Q: The target is a DUF1795 domain-containing protein from Enterobacteriaceae: MNYITHEGTLTLPGCDGFVDETVNILKLPQHQASLVISRARLSEGLLPDVYLSRQIAKLKKDTRHFLSSEPVPVMLGDIPALELSCSFEKQNVKIYQQLLCTQQTPALLVLSFTRLAPLDEAATQWWQQVKASFASRQA

The starting design is a 64-residue minibinder: GERASRDDIILQLWMHVPVLDESDDIRRFVRQGIRLLASGATREEFRRRMDELFREFLRRLRRQ

Where do they meet?

A: All structures and outcomes here are computer predictions, not measurements. The binder's first helix lies across target strands bearing Ile25 and Val36, beside a target helix bearing Gln55, Lys58 and Leu59. The following binder loop and second helix meet target Lys27, while the third helix reaches target Asp62, Lys90 and Gln91.

Q: What does Ile10Trp + Val17Trp + Phe54Leu do to the binder?

A: Predicted binding is sharply reduced. Originally, Ile10 rests on target Val23 and Ser38, Val17 on Ile25, and Phe54 on Gln91. The variant cannot be placed reliably, so crowding by the tryptophans is only a guess.

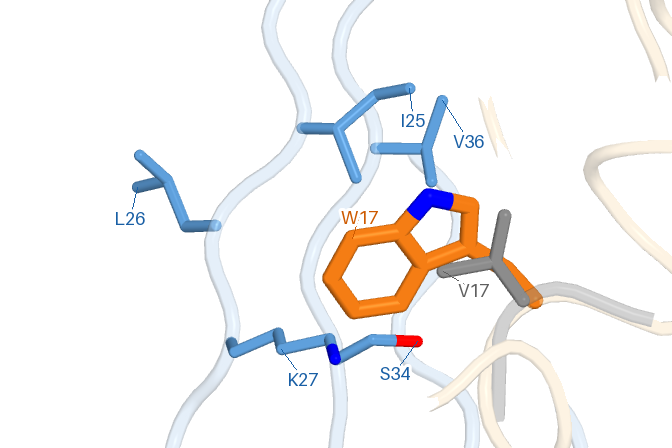
Val17Trp near target Ile25, Lys27 and Val36, with the old side chain gray, the new one orange and target residues blue. Each close-up shows one of several predicted models, with close polar atoms joined by dashes; a bond that most other predictions lack is treated as absent in the text.

Q: And Arg6Tyr + Asp7Glu + Leu11Asn, in the first helix?

A: The calculation disfavors it. Glu7 and Asn11 gain hydrogen bonds to target Tyr51 and Gln55, but position 6 loses its salt bridge to target Glu21, and position 11 its nonpolar contact with target Leu59. Those losses may outweigh the new bonds.

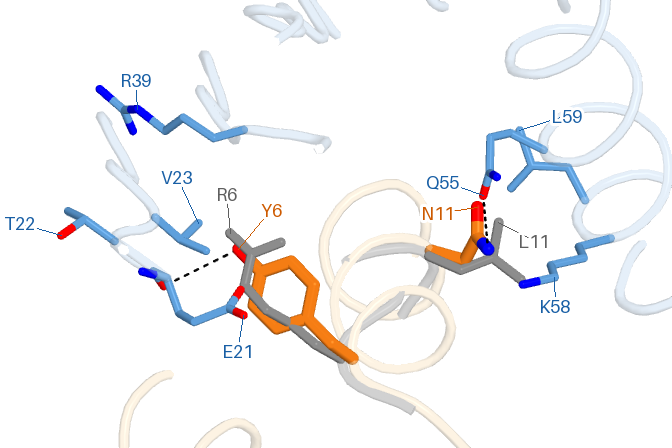
Arg6Tyr and Leu11Asn with target Glu21, Gln55, Lys58 and Leu59.

Q: How does Trp14Gln + Pro18Ile + Glu22Ser fare?

A: Predicted binding is improved, making this the best design so far. Gln14, in the first helix, gives up tryptophan's packing against target Leu99 and Val110 but adds a backbone hydrogen bond with Thr114. In the loop, Ile18 extends proline's footprint to target Ala33, Ser34 and Arg115. Either could help, while position 22 makes no lasting contact.

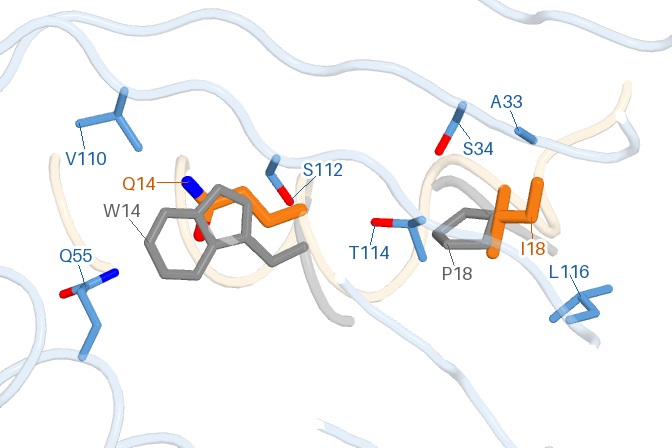
Trp14Gln and Pro18Ile with target Ala33, Val110, Thr114 and Leu116.

Q: Building on that, what about Asp7Phe + Ile18Gln + Phe54Tyr?

A: It is predicted to be deleterious. Phe7 gains packing along the target helix, but Tyr54 loses target Lys90, and Gln18 trades contact with target Thr114 and Arg115 for hydrogen bonds to Ser34. Those bonds may not repay the cost of taking an amide out of water.

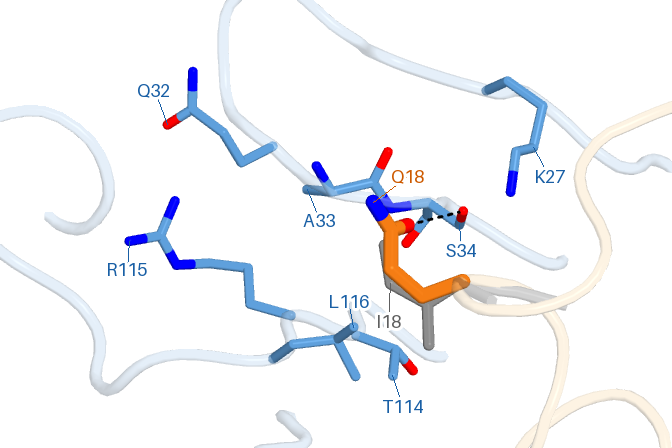
Ile18Gln with target Ala33, Ser34, Thr114 and Arg115.

Q: What happens with Ile18Val + Phe54Ala?

A: Predicted binding is essentially unchanged, so neither is kept. Valine, also branched and nonpolar, covers much the same patch as isoleucine. Ala54 loses target Lys90 and Gln91, suggesting that the ring is dispensable here.

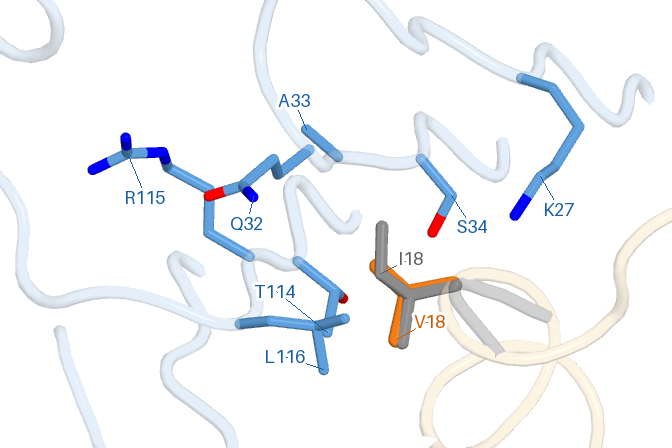
Ile18Val with target Ala33, Thr114, Arg115 and Leu116.

Q: And Gln14Leu + Met15Gln + Arg47Lys?

A: This set is predicted to be neutral. Gln15 gains hydrogen bonds to target Asp62 and Lys90, while Leu14 loses target Ser112 and Thr114, and Lys47 lacks arginine's salt bridge to Asp62. Gains and losses may cancel.

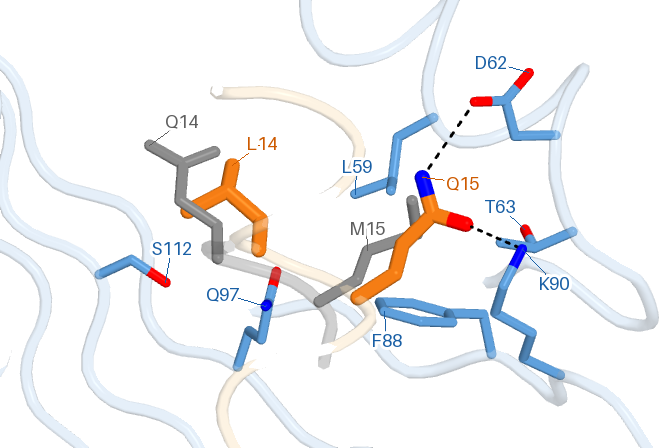
Gln14Leu and Met15Gln with target Asp62, Lys90, Gln97 and Ser112.

Q: What comes of Leu11Phe + His16Gln?

A: The calculation favors it, and it becomes the best design so far. Phe11 keeps leucine's contacts with target Lys58 and Leu59 and reaches Asp62, while Gln16 draws back from target Lys90. Binder Gln14 also gains a hydrogen bond to target Tyr51. The broader ring plausibly covers the target helix better, though neither substitution is tested alone.

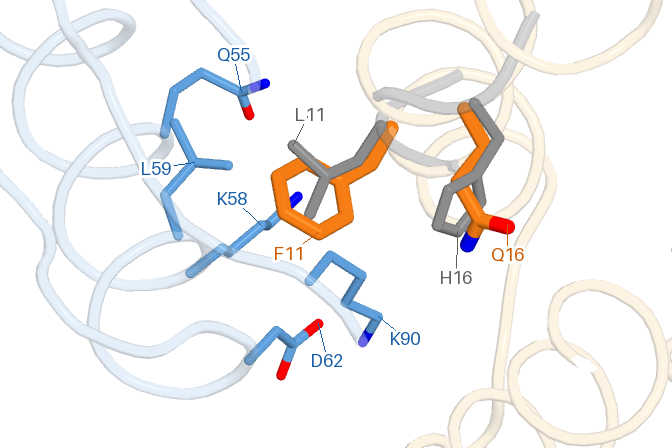
Leu11Phe and His16Gln with target Lys58, Leu59, Asp62 and Lys90.

Q: From there, how about Arg6Asn + Phe11Pro?

A: It is strongly disfavored by the calculation. Short, neutral Asn6 loses the salt bridge to target Glu21, and Pro11 only grazes the helix that phenylalanine covers. Proline, lacking a backbone amide hydrogen, may also distort the binder's first helix.

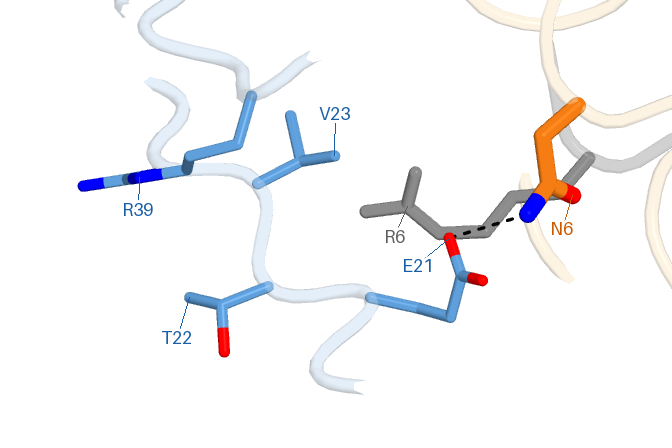
Arg6Asn with target Glu21, Thr22 and Val23.

Q: What does Val19Pro + Ser39Ala do?

A: It leaves predicted binding about the same. Like valine, Pro19 merely brushes the target near Lys27, and position 39, in the binder's second helix, has no persistent contact either way.

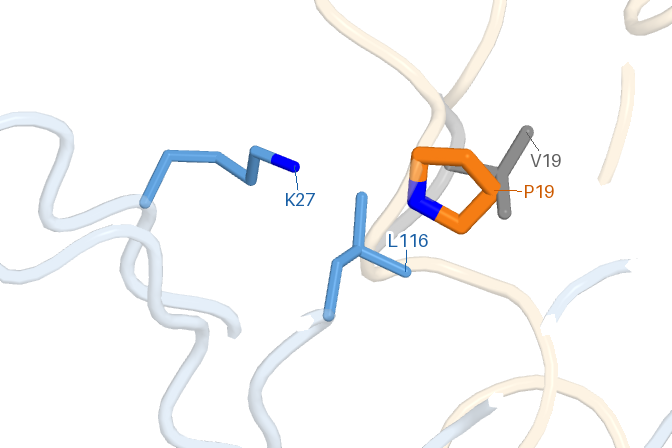
Val19Pro with target Lys27 and Leu116.

Q: And Arg6His + Met15Tyr + Ile18Gln?

A: Predicted binding is reduced. His6 hydrogen-bonds to target Glu21 without arginine's salt bridge, and Tyr15 adds contact with target Ile95. Gln18 again bonds to target Ser34 and loses Thr114. Both variants with Gln18 fall behind, hinting at a nonpolar preference, but both carry other changes.

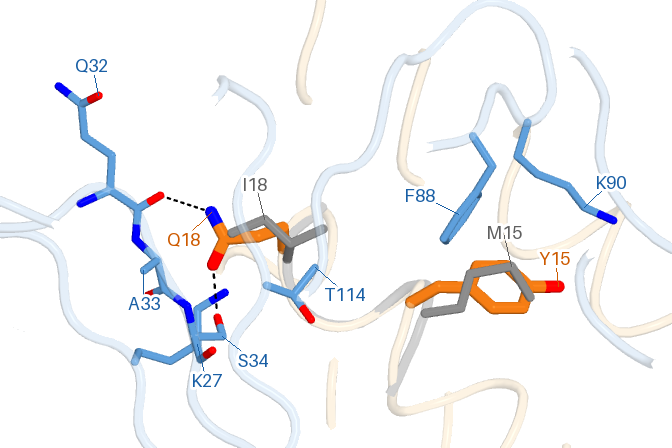
Ile18Gln and Met15Tyr with target Ser34, Phe88, Lys90 and Thr114.

Q: How does the loop respond to Val19Pro + Leu20Glu?

A: The pair is predicted to be strongly deleterious. The loop shifts: Pro19 moves onto target Gln32 and Ala33, and position 20 loses its backbone hydrogen bond with target Lys27 as its neighbors gain theirs. Since Val19Pro is tolerated alongside Ser39Ala, suspicion falls on Glu20, at least next to that proline.

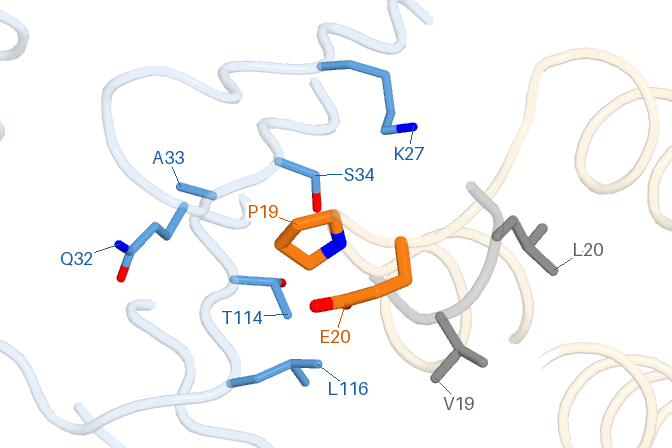
Val19Pro and Leu20Glu with target Lys27, Gln32 and Ala33, the old binder overlaid on the new pose.

Q: What about Gln14Trp + Leu20Glu + Asp21Leu?

A: Predicted binding drops steeply. Trp14 regains target Leu99 and Val110 but sacrifices glutamine's hydrogen bonds to Tyr51 and Gln55. Binder positions 17, 18 and 20 lose their backbone bonds with target Lys27, although Leu21 gains one. Either disturbance could be responsible.

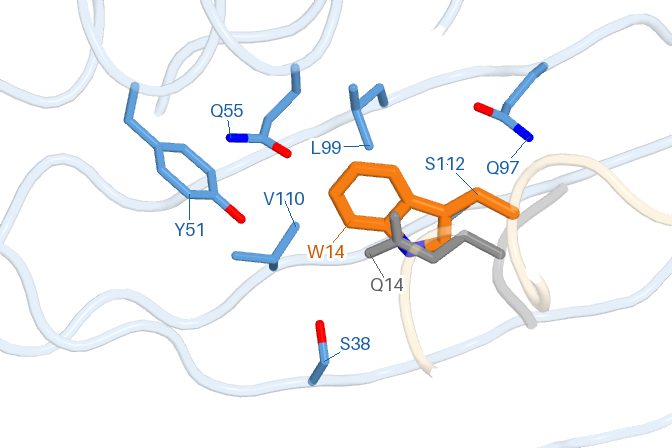
Gln14Trp with target Tyr51, Gln55, Leu99 and Val110.

Q: And Ile18Val + Ile26Val + Glu44Asp?

A: The predicted effect is neutral. Val18 retains isoleucine's contacts, Val26 in the second helix still rests on target Ile25, and position 44 stays out of the interface. Slightly shorter side chains of the same chemistry seem sufficient.

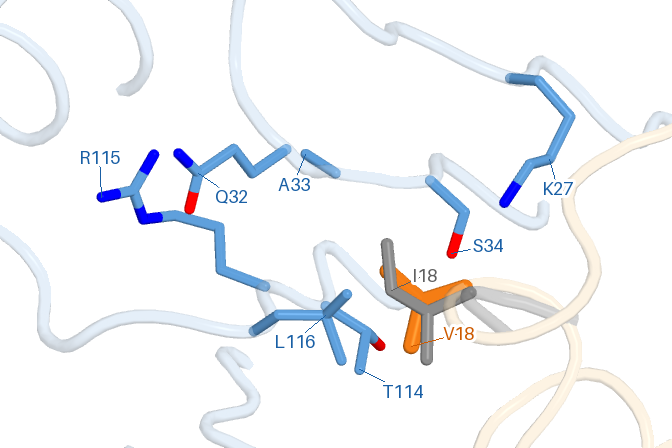
Ile18Val with target Lys27, Ala33, Ser34 and Leu116.

Q: What is the result of Leu13Trp + Ile18Val?

A: Predicted binding holds level. Trp13 keeps leucine's contact with target Ile25 and adds Val23, while Val18 again stands in for isoleucine. The extra bulk fits, with no evident reward.

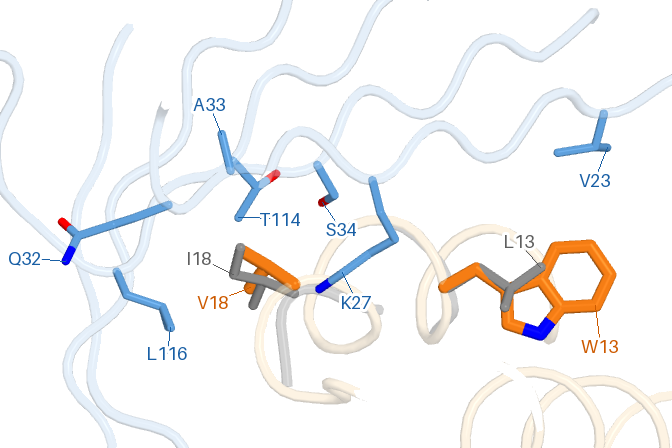
Ile18Val and Leu13Trp with target Val23, Ala33 and Leu116.

Q: How about Val19Pro + Asp21Leu + Arg59Glu?

A: It is predicted to be beneficial and becomes the best design so far. Position 19, previously peripheral, now lies against target Gln32, Ala33, Thr114, Arg115 and Leu116. Leu21 gains a backbone hydrogen bond with target Lys27, and Val17 one with target Ser34. Binder Glu59 makes no stable contact. Proline may stiffen a better-fitting loop, but its earlier results suggest that any benefit depends on the accompanying substitutions.

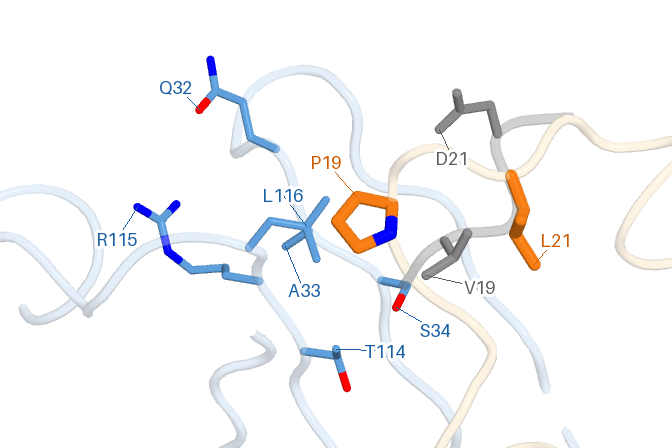
Val19Pro and Asp21Leu with target Gln32, Ala33 and Leu116, the old binder overlaid on the new pose.

Q: On that design, what does Gln16Ile + Arg55Ile do?

A: The calculation heavily disfavors it. Ile16 largely loses glutamine's contact with target Lys90. In the third helix, Ile55 touches target Gln91, but the backbone hydrogen bonds linking binder positions 51 and 55 to it disappear. This polar edge may suit isoleucine poorly, though the contacts hardly explain so large a drop.

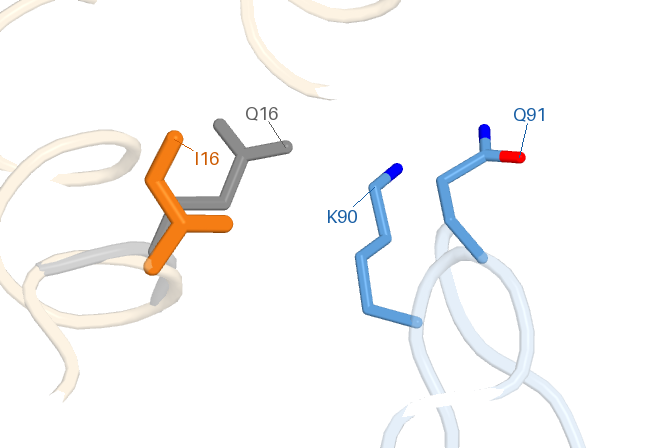
Gln16Ile with target Lys90 and Gln91.

Q: And Glu2Pro + Leu20Glu + Asp24Glu?

A: Predicted binding is effectively unchanged. Binder positions 2 and 24 lie outside the interface, and Glu20 rests on target Leu116 as leucine does. Leu20Glu may be tolerated now because the loop has already rearranged, and position 20 no longer bonds with target Lys27.

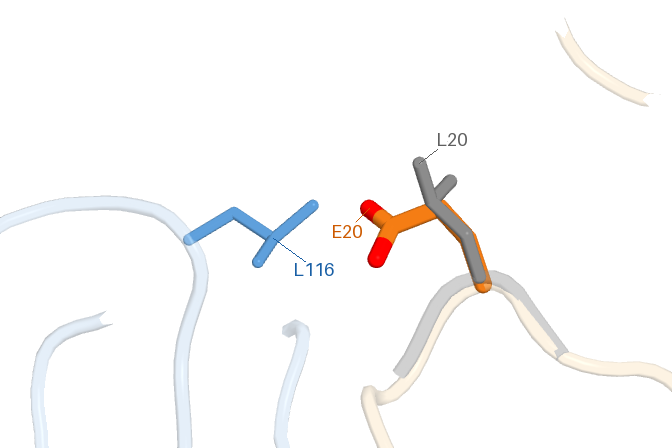
Leu20Glu with target Leu116.

Q: What follows from Phe11Asp + Pro19Lys?

A: Predicted binding is greatly reduced, and no trustworthy complex emerges. Phe11's packing on the target helix and Pro19's around target Ala33 and Leu116 would now fall to charged side chains. Burying charge is probably costly, but the two effects cannot be separated.

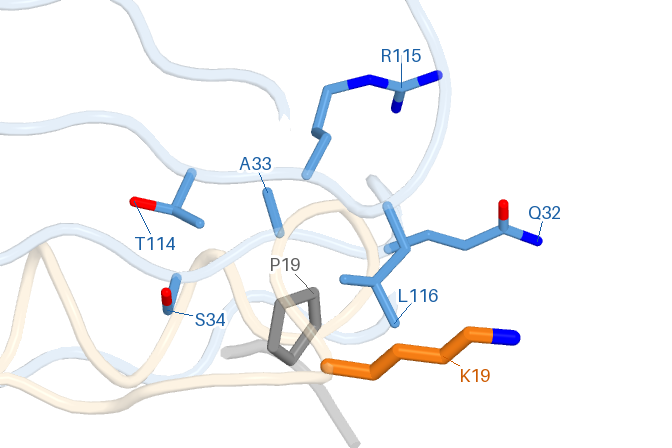
Pro19Lys with target Gln32, Ala33, Arg115 and Leu116, the variant overlaid on the earlier design's pose.

Q: And Val17Met + Ile26Lys + Arg47Asn?

A: This variant is disfavored by the calculation. Met17 touches target Ile25 instead of Val36, and Lys26 exchanges packing on target Ile25 and Lys27 for a hydrogen bond to Ser34. Position 47 remains marginal. Binder Leu21 also loses its bond with Lys27, so the loop may sit less well.

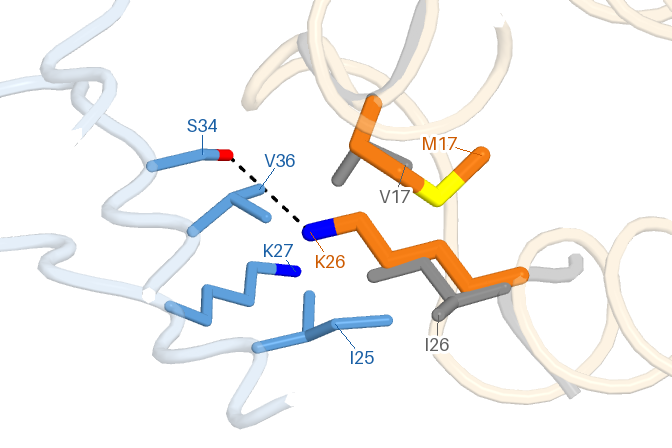
Val17Met and Ile26Lys with target Ile25, Lys27, Ser34 and Val36.

Q: Which design is best overall?

A: It carries Leu11Phe + Trp14Gln + His16Gln + Pro18Ile + Val19Pro + Asp21Leu + Glu22Ser + Arg59Glu, with a confidently modelled interface and predicted binding far better than the starting design's. Its sequence is: GERASRDDIIFQLQMQVIPLLSSDDIRRFVRQGIRLLASGATREEFRRRMDELFREFLERLRRQ

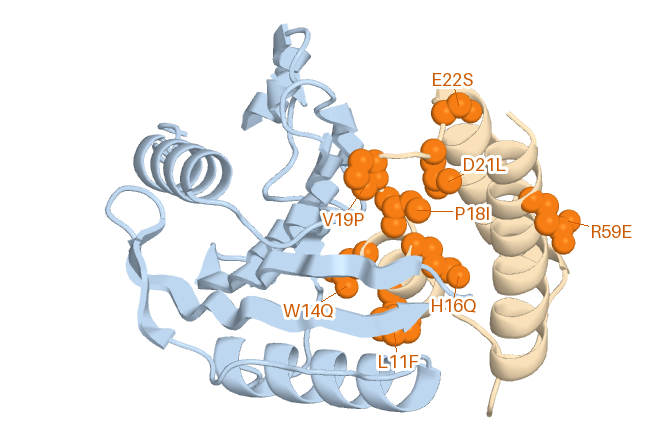
The final complex, with the target pale blue, the binder pale orange and side chains that differ from the start as orange spheres.

Q: What does this target want from a binder?

A: In the first helix, the predictions favor Arg6 pairing with target Glu21, an aromatic Phe11 against target Lys58 and Leu59, and a polar Gln14 hydrogen-bonding to target Ser38, Tyr51 and Gln55. Nonpolar Ile10, Leu13 and Ile26 cover target Val23 and Ile25, while Met15 meets target Leu59 and Phe88.

In the loop, they favor compact nonpolar side chains: Val17 on target Val36, and Ile18 and Pro19 around target Leu116, with backbone hydrogen bonds to target Ser34 and Lys27. Valine also serves at position 18 in the earlier loop arrangement. Beside target Lys90 and Gln91, they favor polar Gln16, Asp51 and Arg55.

Because substitutions come in groups, each preference is an inference. The predictions argue against losing Arg6, putting proline or a small polar residue at 11, enlarging Val17, placing glutamine at 18 or lysine at 19 or 26, and putting isoleucine at both 16 and 55. Loop substitutions are best judged together, since the predicted effect of one can depend on its neighbors.